The target is VapC, a bacterial ribonuclease belonging to a family of toxins from toxin–antitoxin systems. The site is a mostly helical surface, with adjoining loops, that presents both hydrophobic and polar groups. The binder was a 115-residue nanobody, numbered here sequentially along its chain rather than by an antibody scheme. All structures were computed, and every statement about binding is a prediction drawn from a modeled interface, not a measurement.

Target sequence: MILIDTSVWISLYRKDKAEIGQKMWALTAANEAALCGQVWVEFVGGFRKKDQRKEYEKLLKAYPFLDTSREAYEKAAEFLANHPRLGAGDAIIAATAVTQKVPLLTLDHDFKVLEKEGLEIISSAP

Starting nanobody: QVQLVESGGGLVQAGGSLRLSCAASGFTVSDRNMYWYRQAPGKEREWVAAILLLFDSTEYADSVKGRFTISRDNAKNTVYLQMNSLKPEDTAVYYCYVYVGRSYWGQGTQVTVSA

Backbone model:
Amino acid sequence: MILIDTSVWISLYRKDKAEIGQKMWALTAANEAALCGQVWVEFVGGFRKKDQRKEYEKLLKAYPFLDTSREAYEKAAEFLANHPRLGAGDAIIAATAVTQKVPLLTLDHDFKVLEKEGLEIISSAP
Amino acid sequence: QVQLVESGGGLVQAGGSLRLSCAASGFTVSDRNMYWYRQAPGKEREWVAAILLLFDSTEYADSVKGRFTISRDNAKNTVYLQMNSLKPEDTAVYYCYVYVGRSYWGQGTQVTVSA
């Protein structure tokens, strides 16, 4: 399983990076792609139109869902304390990946600082 | 209540064909990614084919590309695996899989390909 960050879902929506589309297709076909609650809120919450939200929720419901535990929230707080410029959403996503022992696929360079905290980041290149 | 029931397995000679069916209930197959897996004796379960919402697409394991076709019939709420040019290496129990809040597996259907 690989946790798919919000930036990847946004890139798929915008169709702005063909290599991300191919990567996501391969991961989805192999049943290796997952999401978490923070990713859901960030991606779906970005659509103002109810019909768009329903369409994208249908897509996301087809993917395995990784729970964010209390342990993950405690870890996210440590990430923020140690890396003050990190966003709370990014900290929660990274902590979910770390506590679930899965790598993260992201286009957001802000996660790079967390590699030394145990976050494995997957290359977006094929 | 989510349920998957596979059928269409059997004994066939190498080079033959079979069509597997996965009848689904408790969810709509067109709203989900649907998968076929197989497990040969003494081996781990392996991915075979997928029919995806993403790009309305299908994908296959390299070992079956060009020989197997996954499809769905939304009116029957059923997913199919058409298996052509069967080889002895295709001998396995074939499973249908879906994620609907959690993972669900069918009971499986045996496919045996004799030389």

In the starting model, CDR2 and framework residue Trp47 lay against the target's helical stretch from Gly21 to Ala30. CDR3 reached the target's Asn31 and its Tyr63–Phe65 loop, while CDR1 touched both regions and the target's Lys58 and Lys61.

## Variant 1: D31E

D31E, in CDR1, left predicted binding essentially unchanged, and the starting design remained the running best. The binder's Asp31 had rested against the target's Lys58 and formed a salt bridge with it. Glutamate, one carbon longer, kept the contact but not the bridge, while binder Leu53 picked up target Ala62. This suggests that the salt bridge contributed little or was easily offset.

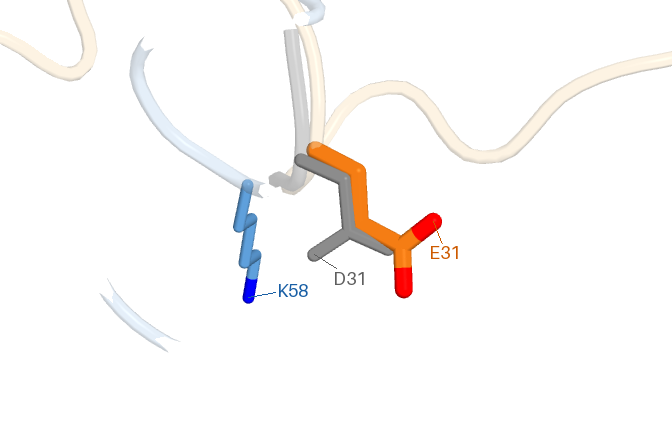
D31E beside target Lys58, with the old side chain in gray, the new one in orange and target residues in blue. Only one of the repeated predictions is pictured each time, with dashes for its possible hydrogen bonds; the description keeps to bonds found in a majority of the models.

## Variant 2: Y99N

With Y99N in CDR3, predicted binding was sharply reduced, and the mutation was dropped. The tyrosine had lain against the target's Tyr63 and Pro64 and hydrogen-bonded to the backbone of Phe65. With asparagine, the complex could not be modeled reliably. A short amide probably could not replace a ring that both covered this loop and reached its backbone.

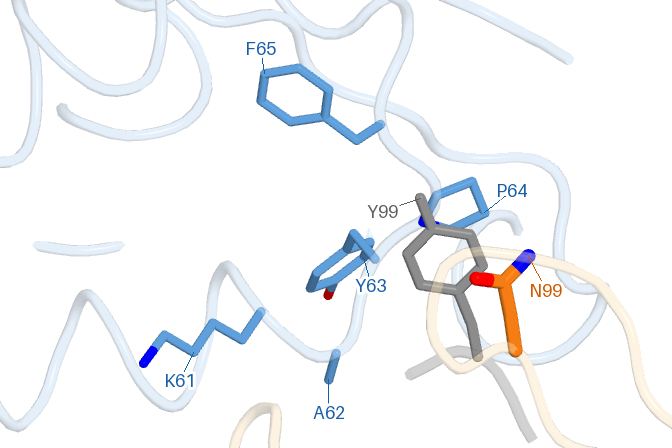
Y99N with target residues Lys61 to Phe65.

## Variant 3: E59Q

E59Q, in CDR2, gave a better predicted binder and became the running best. Glutamine kept the glutamate's contacts with the target's Trp25 and Ala29 and added a hydrogen bond to the Trp25 backbone. The two side chains are nearly the same size, but an amide can donate a hydrogen bond to a carbonyl, which a charged carboxylate cannot. Removing a charge from this nonpolar patch may also have helped.

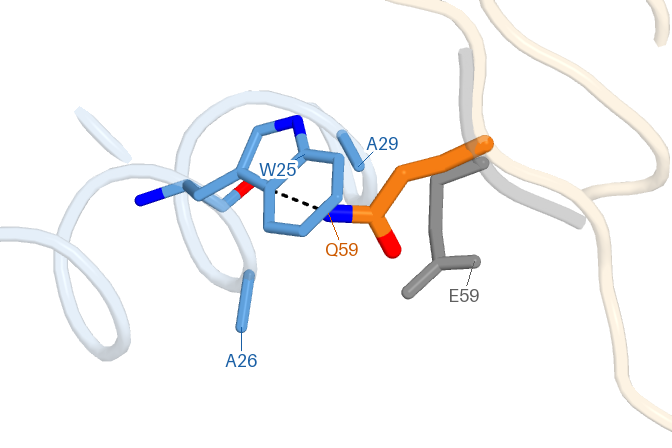
E59Q with target Trp25, Ala26 and Ala29.

## Variant 4: R32G+L54W

R32G+L54W, pairing a CDR1 mutation with one in CDR2, was predicted to bind more tightly, and both were carried forward. The binder's Arg32 had contacted target Lys61 and hydrogen-bonded to its backbone, whereas glycine only grazed Ala62. Binder Leu54 had touched target Met24, but tryptophan reached into a hydrophobic pocket formed by Trp9, Leu12, Phe43, Tyr56 and Leu59.

Next to it, binder Phe55 gained contacts with target Leu12, Met24 and Thr28, while binder Leu53 lost Lys58. Burying a large indole among aromatic and aliphatic side chains is a plausible source of the gain, although this variant did not separate the two mutations.

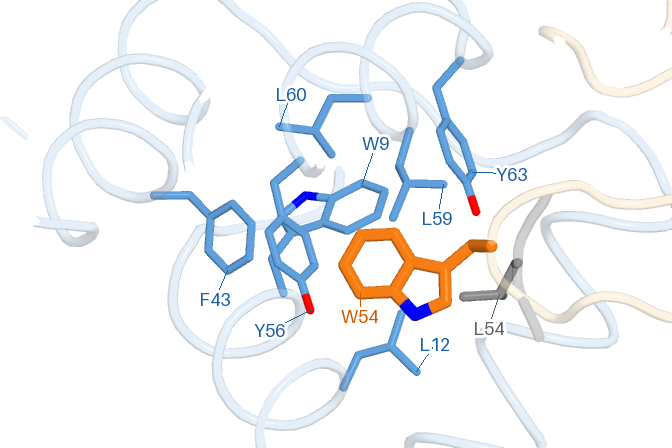
L54W with target Trp9, Leu12, Phe43, Tyr56, Leu59, Leu60 and Tyr63.

## Variant 5: L52D

The CDR2 mutation L52D was predicted to be advantageous and joined the running best. Leucine had touched the target's Thr28 and Ala29, and aspartate kept only Thr28. Elsewhere, binder Tyr99 gained packing against target Phe65, and the bond from binder Gln59 to the Trp25 backbone was regained. Binder Leu53 and Ser57 lost their packing against target Leu59 and Trp25, respectively.

These contacts do not clearly explain the improvement. A smaller polar residue may have let CDR2 settle more comfortably against the helix.

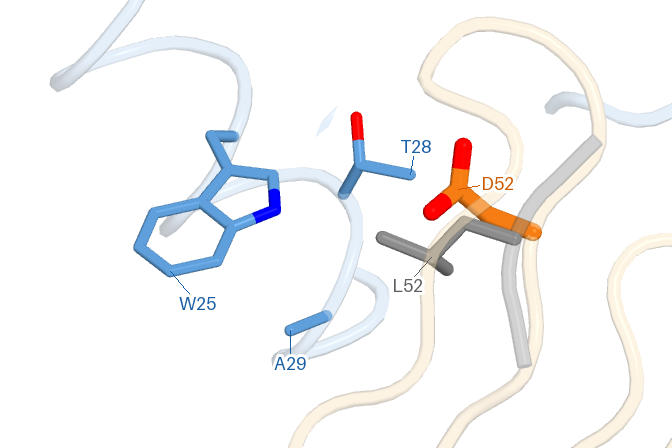
L52D with target Trp25, Thr28 and Ala29.

## Variant 6: Y35N+L53M

Y35N+L53M, in CDR1 and CDR2 respectively, made a much poorer predicted binder, and neither mutation was kept. The binder's Tyr35 had hydrogen-bonded to the backbone of target Thr28 and lain against Ala29 and Asn31. Asparagine only brushed target residues 29 to 31. At position 53, methionine made fuller contact with target Lys58 and Leu59 than leucine had. Losing the tyrosine's reach seems the likelier cause, but the methionine may have contributed.

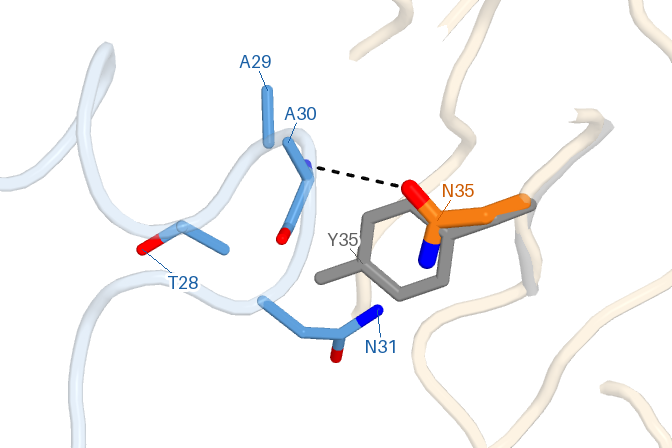
Y35N with target Thr28, Ala29, Ala30 and Asn31.

## Variant 7: N33Y

N33Y, in CDR1, was predicted to be severely damaging and was set aside. The binder's Asn33 had sat against target Ala62, and the tyrosine variant yielded no dependable model of the complex. There may have been too little room for a ring so close to the target's helix.

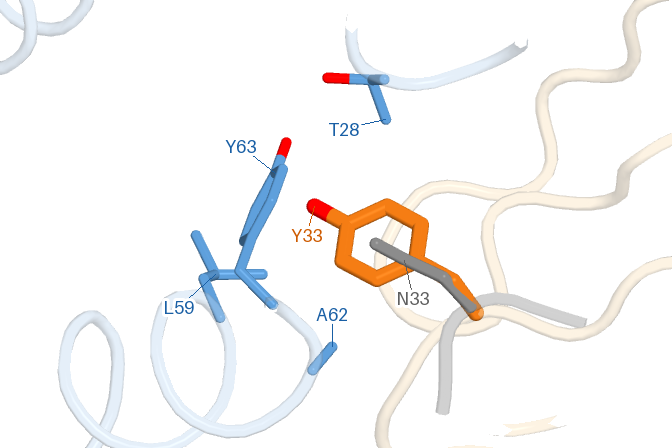
N33Y laid onto the earlier design's pose, with target Thr28, Leu59, Ala62 and Tyr63.

## Variant 8: D52W

Predicted binding was greatly reduced by D52W in CDR2, so aspartate stayed. It had rested on target Thr28, whereas tryptophan left the binder's placement uncertain. Both leucine and aspartate had fitted here, which suggests that the position accepted different polarities but not this much bulk.

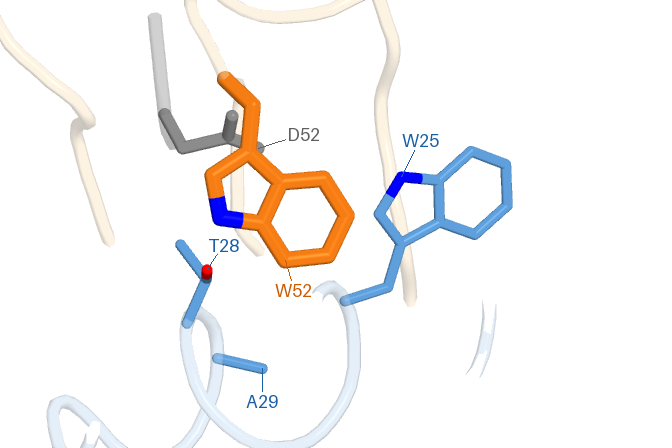
D52W with target Trp25, Thr28 and Ala29.

## Variant 9: N33L

N33L, in CDR1, was predicted to bind far more weakly and was not retained. In place of the asparagine's contact with target Ala62, there was no reliable pose to inspect. Leucine is only modestly larger than asparagine, so bulk alone is an incomplete explanation for this position. Taken with N33Y, the result suggests a need for the compact, polar amide, perhaps to support the shape of CDR1.

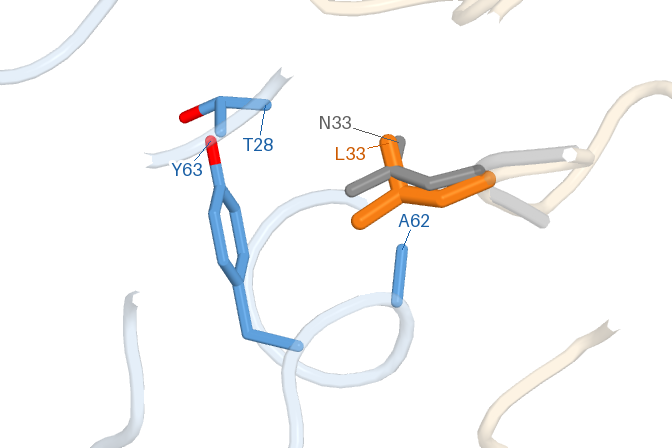
N33L laid onto the earlier design's pose, with target Thr28, Ala62 and Tyr63.

## Variant 10: W54V

W54V, in CDR2, produced a far poorer predicted binder, and tryptophan was kept. In the running best, the indole contacted the target's Trp9, Leu12, Phe43, Tyr56, Leu59 and Tyr63. With valine, no convincing complex emerged. Valine is hydrophobic too, but it was presumably too short to fill the pocket. As a single mutation, this showed how heavily the design's predicted binding depended on Trp54.

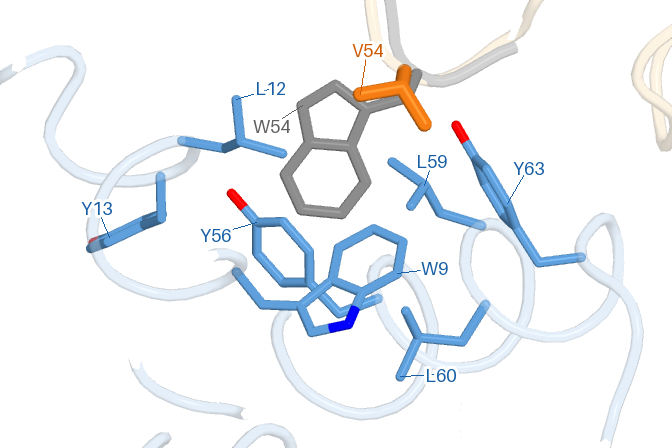
W54V with target Trp9, Leu12, Tyr13, Tyr56, Leu59, Leu60 and Tyr63.

## Variant 11: A50Y

A50Y, at the start of CDR2, was predicted to be highly damaging and was discarded. The binder's Ala50 had met target Ala29, and the tyrosine variant could not be placed with confidence. Two alanines in contact imply closely apposed backbones, so a ring would probably have pushed the surfaces apart.

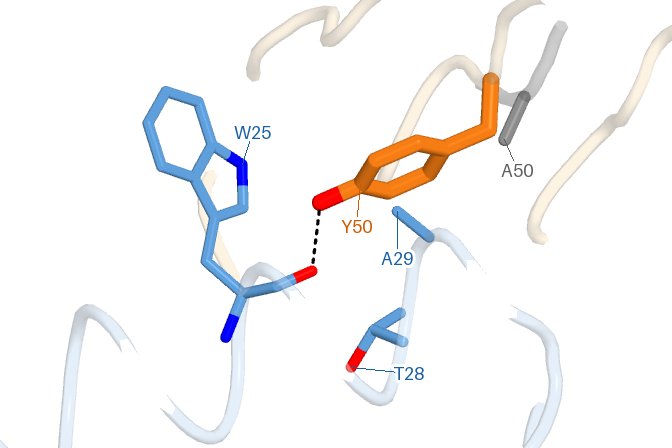
A50Y with target Trp25, Thr28 and Ala29.

## Variant 12: Y35R

The CDR1 mutation Y35R was predicted to bind much more weakly, leaving the running best in place. Arginine kept the tyrosine's hydrogen bond to the backbone of target Thr28 and its contact with Asn31. It added hydrogen bonds to the Ala29 backbone and to Asn31, and binder Trp47 gained contact with target Ala30, but the tyrosine's packing on Ala29 was lost.

The contacts alone would not have suggested so large a drop. Partly burying a flexible, charged side chain may have cost more than the new bonds repaid. Like the asparagine in variant 6, arginine also lacked a ring to lay against Ala29.

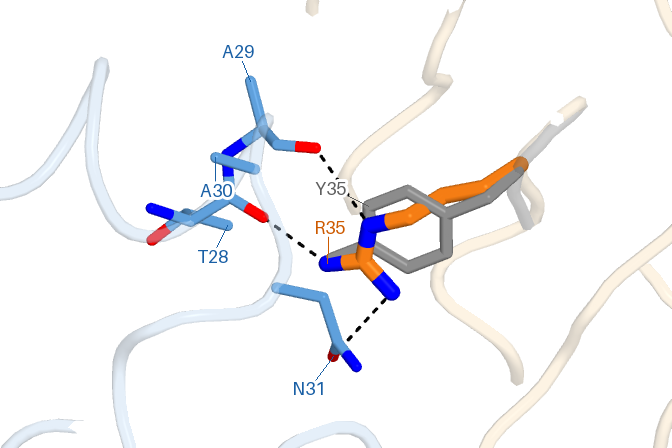
Y35R with target Thr28, Ala29, Ala30 and Asn31.

## Variant 13: A50P

With A50P in CDR2, predicted binding was again steeply reduced, and alanine was retained. The model gave no trustworthy arrangement to compare with the alanine's contact on target Ala29. Proline is small, but it restricts the backbone and lacks an amide hydrogen, so it may have distorted the strand leading into the loop. Together with A50Y, this suggests a need for both small size and an ordinary backbone.

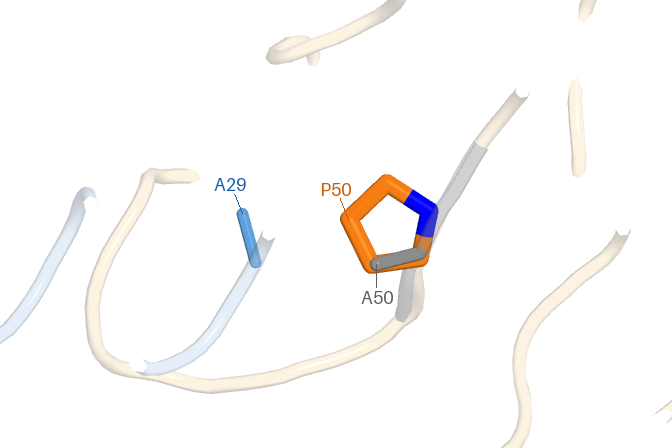
A50P laid onto the earlier design's pose, with target Ala29.

## Variant 14: L53Y

L53Y, in CDR2, gave a poorer predicted binder and was not adopted. Leucine had only skimmed the target's Lys58, Leu59 and Ala62, while tyrosine pressed against Lys58 and Leu59. Binder Asn33 exchanged its packing on Ala62 for a hydrogen bond to that residue's backbone. The larger side chain may have shifted its neighbors unfavorably, though the contacts leave the cause open. As in variant 6, fuller contact here came without a predicted gain.

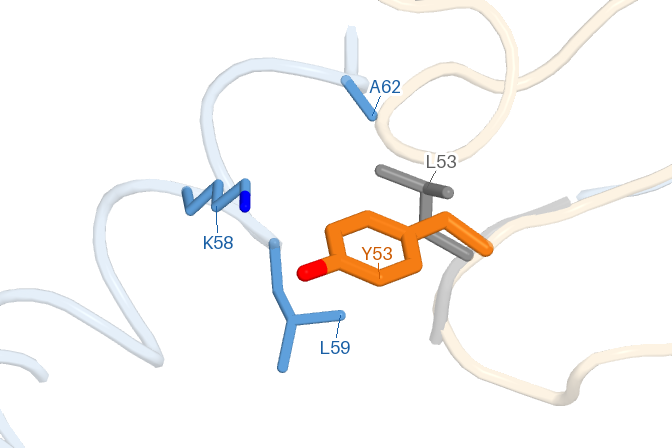
L53Y with target Lys58, Leu59 and Ala62.

## Variant 15: F55Y+Y99N

F55Y+Y99N, in CDR2 and CDR3, was predicted to bind more weakly, and both mutations were dropped. The binder's Phe55 had contacted target Leu12, Met24, Trp25 and Thr28. Tyrosine kept Met24 and Trp25 and added hydrogen bonds to the backbones of Gly21 and Trp25. Asparagine at position 99 gave up the tyrosine's hold on the target's Tyr63–Phe65 loop and touched Ala62 instead. Binder Asn33 and Gly101 formed hydrogen bonds to the backbones of target Ala62 and Lys61, respectively.

Given variant 2, Y99N could account for the loss. The drop was smaller this time, but the background had changed too, so F55Y cannot be credited with softening it.

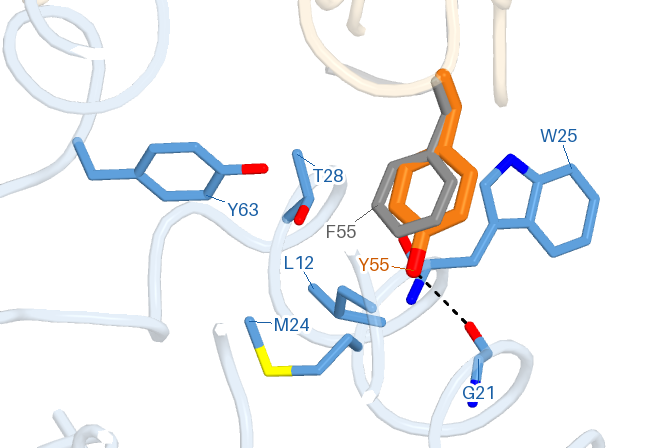
F55Y with target Leu12, Gly21, Met24, Trp25, Thr28 and Tyr63.

## Variant 16: W54L+Q59E

W54L+Q59E restored two starting residues in CDR2 and was predicted to be very damaging, so the running best stood. Of the pocket residues that tryptophan had reached, leucine touched only target Leu59. Glutamate still lay against target Trp25 and Ala29 but lacked the glutamine's backbone hydrogen bond. Binder Leu53 regained contact with target Leu59, and binder Asn33 switched from packing on Ala62 to bonding with its backbone. Variants 3 and 10 suggest that both reversions contributed, though their shares cannot be separated here.

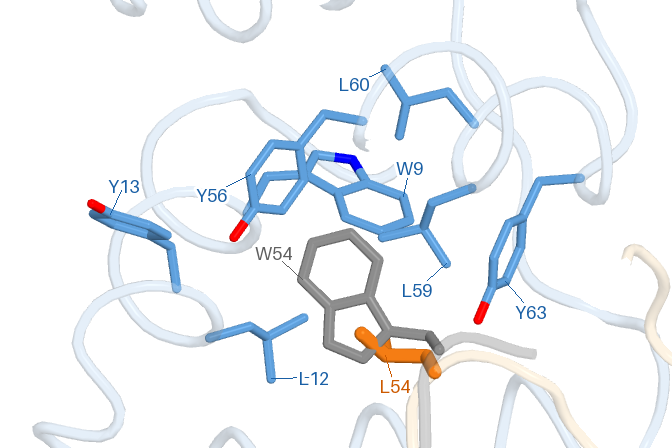
W54L with target Trp9, Leu12, Tyr13, Tyr56, Leu59, Leu60 and Tyr63.

## The resulting design

The best design overall was variant 5, which carried R32G+L52D+L54W+E59Q. It was a far better predicted binder than the starting nanobody, and its interface was modeled with confidence.

Final nanobody: QVQLVESGGGLVQAGGSLRLSCAASGFTVSDGNMYWYRQAPGKEREWVAAIDLWFDSTQYADSVKGRFTISRDNAKNTVYLQMNSLKPEDTAVYYCYVYVGRSYWGQGTQVTVSA

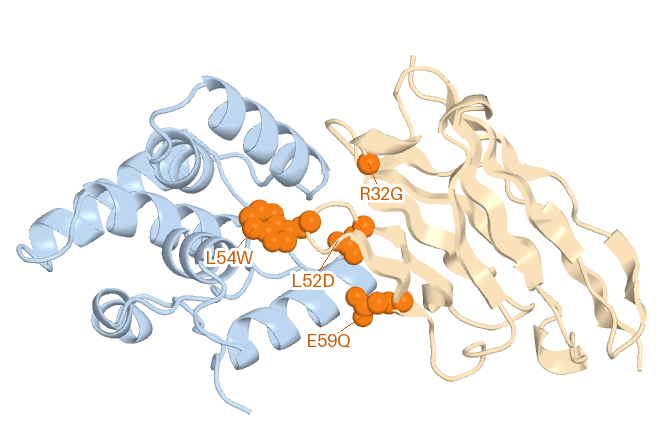
The whole final complex, with the target in pale blue, the binder in pale orange and side chains that differ from the start as orange spheres.

## What this target wants

The predictions favor a large aromatic side chain in the target pocket lined by Trp9, Leu12, Phe43, Tyr56, Leu59 and Tyr63. Tryptophan at binder position 54 filled this role, with Phe55 covering the adjacent hydrophobic surface. They also favor tyrosines at binder positions 35 and 99, each combining ring packing with a hydrogen bond to the target's backbone, at Thr28 and Phe65 respectively.

Along the target's Trp25–Ala29 helix, the models preferred alanine at binder position 50, a compact aspartate at 52 and a neutral glutamine at 59. Asparagine was preferred at 33, facing target Ala62. Position 31 accepted either acidic residue, and the design could do without Arg32, although glycine there was never tested alone.

The predictions argue against shrinking binder position 54, replacing either tyrosine, adding rings at 33, 50, 52 or 53, and placing leucine at 33 or proline at 50. Extra hydrogen bonds were no guarantee of tighter predicted binding, particularly when they came at the expense of aromatic packing.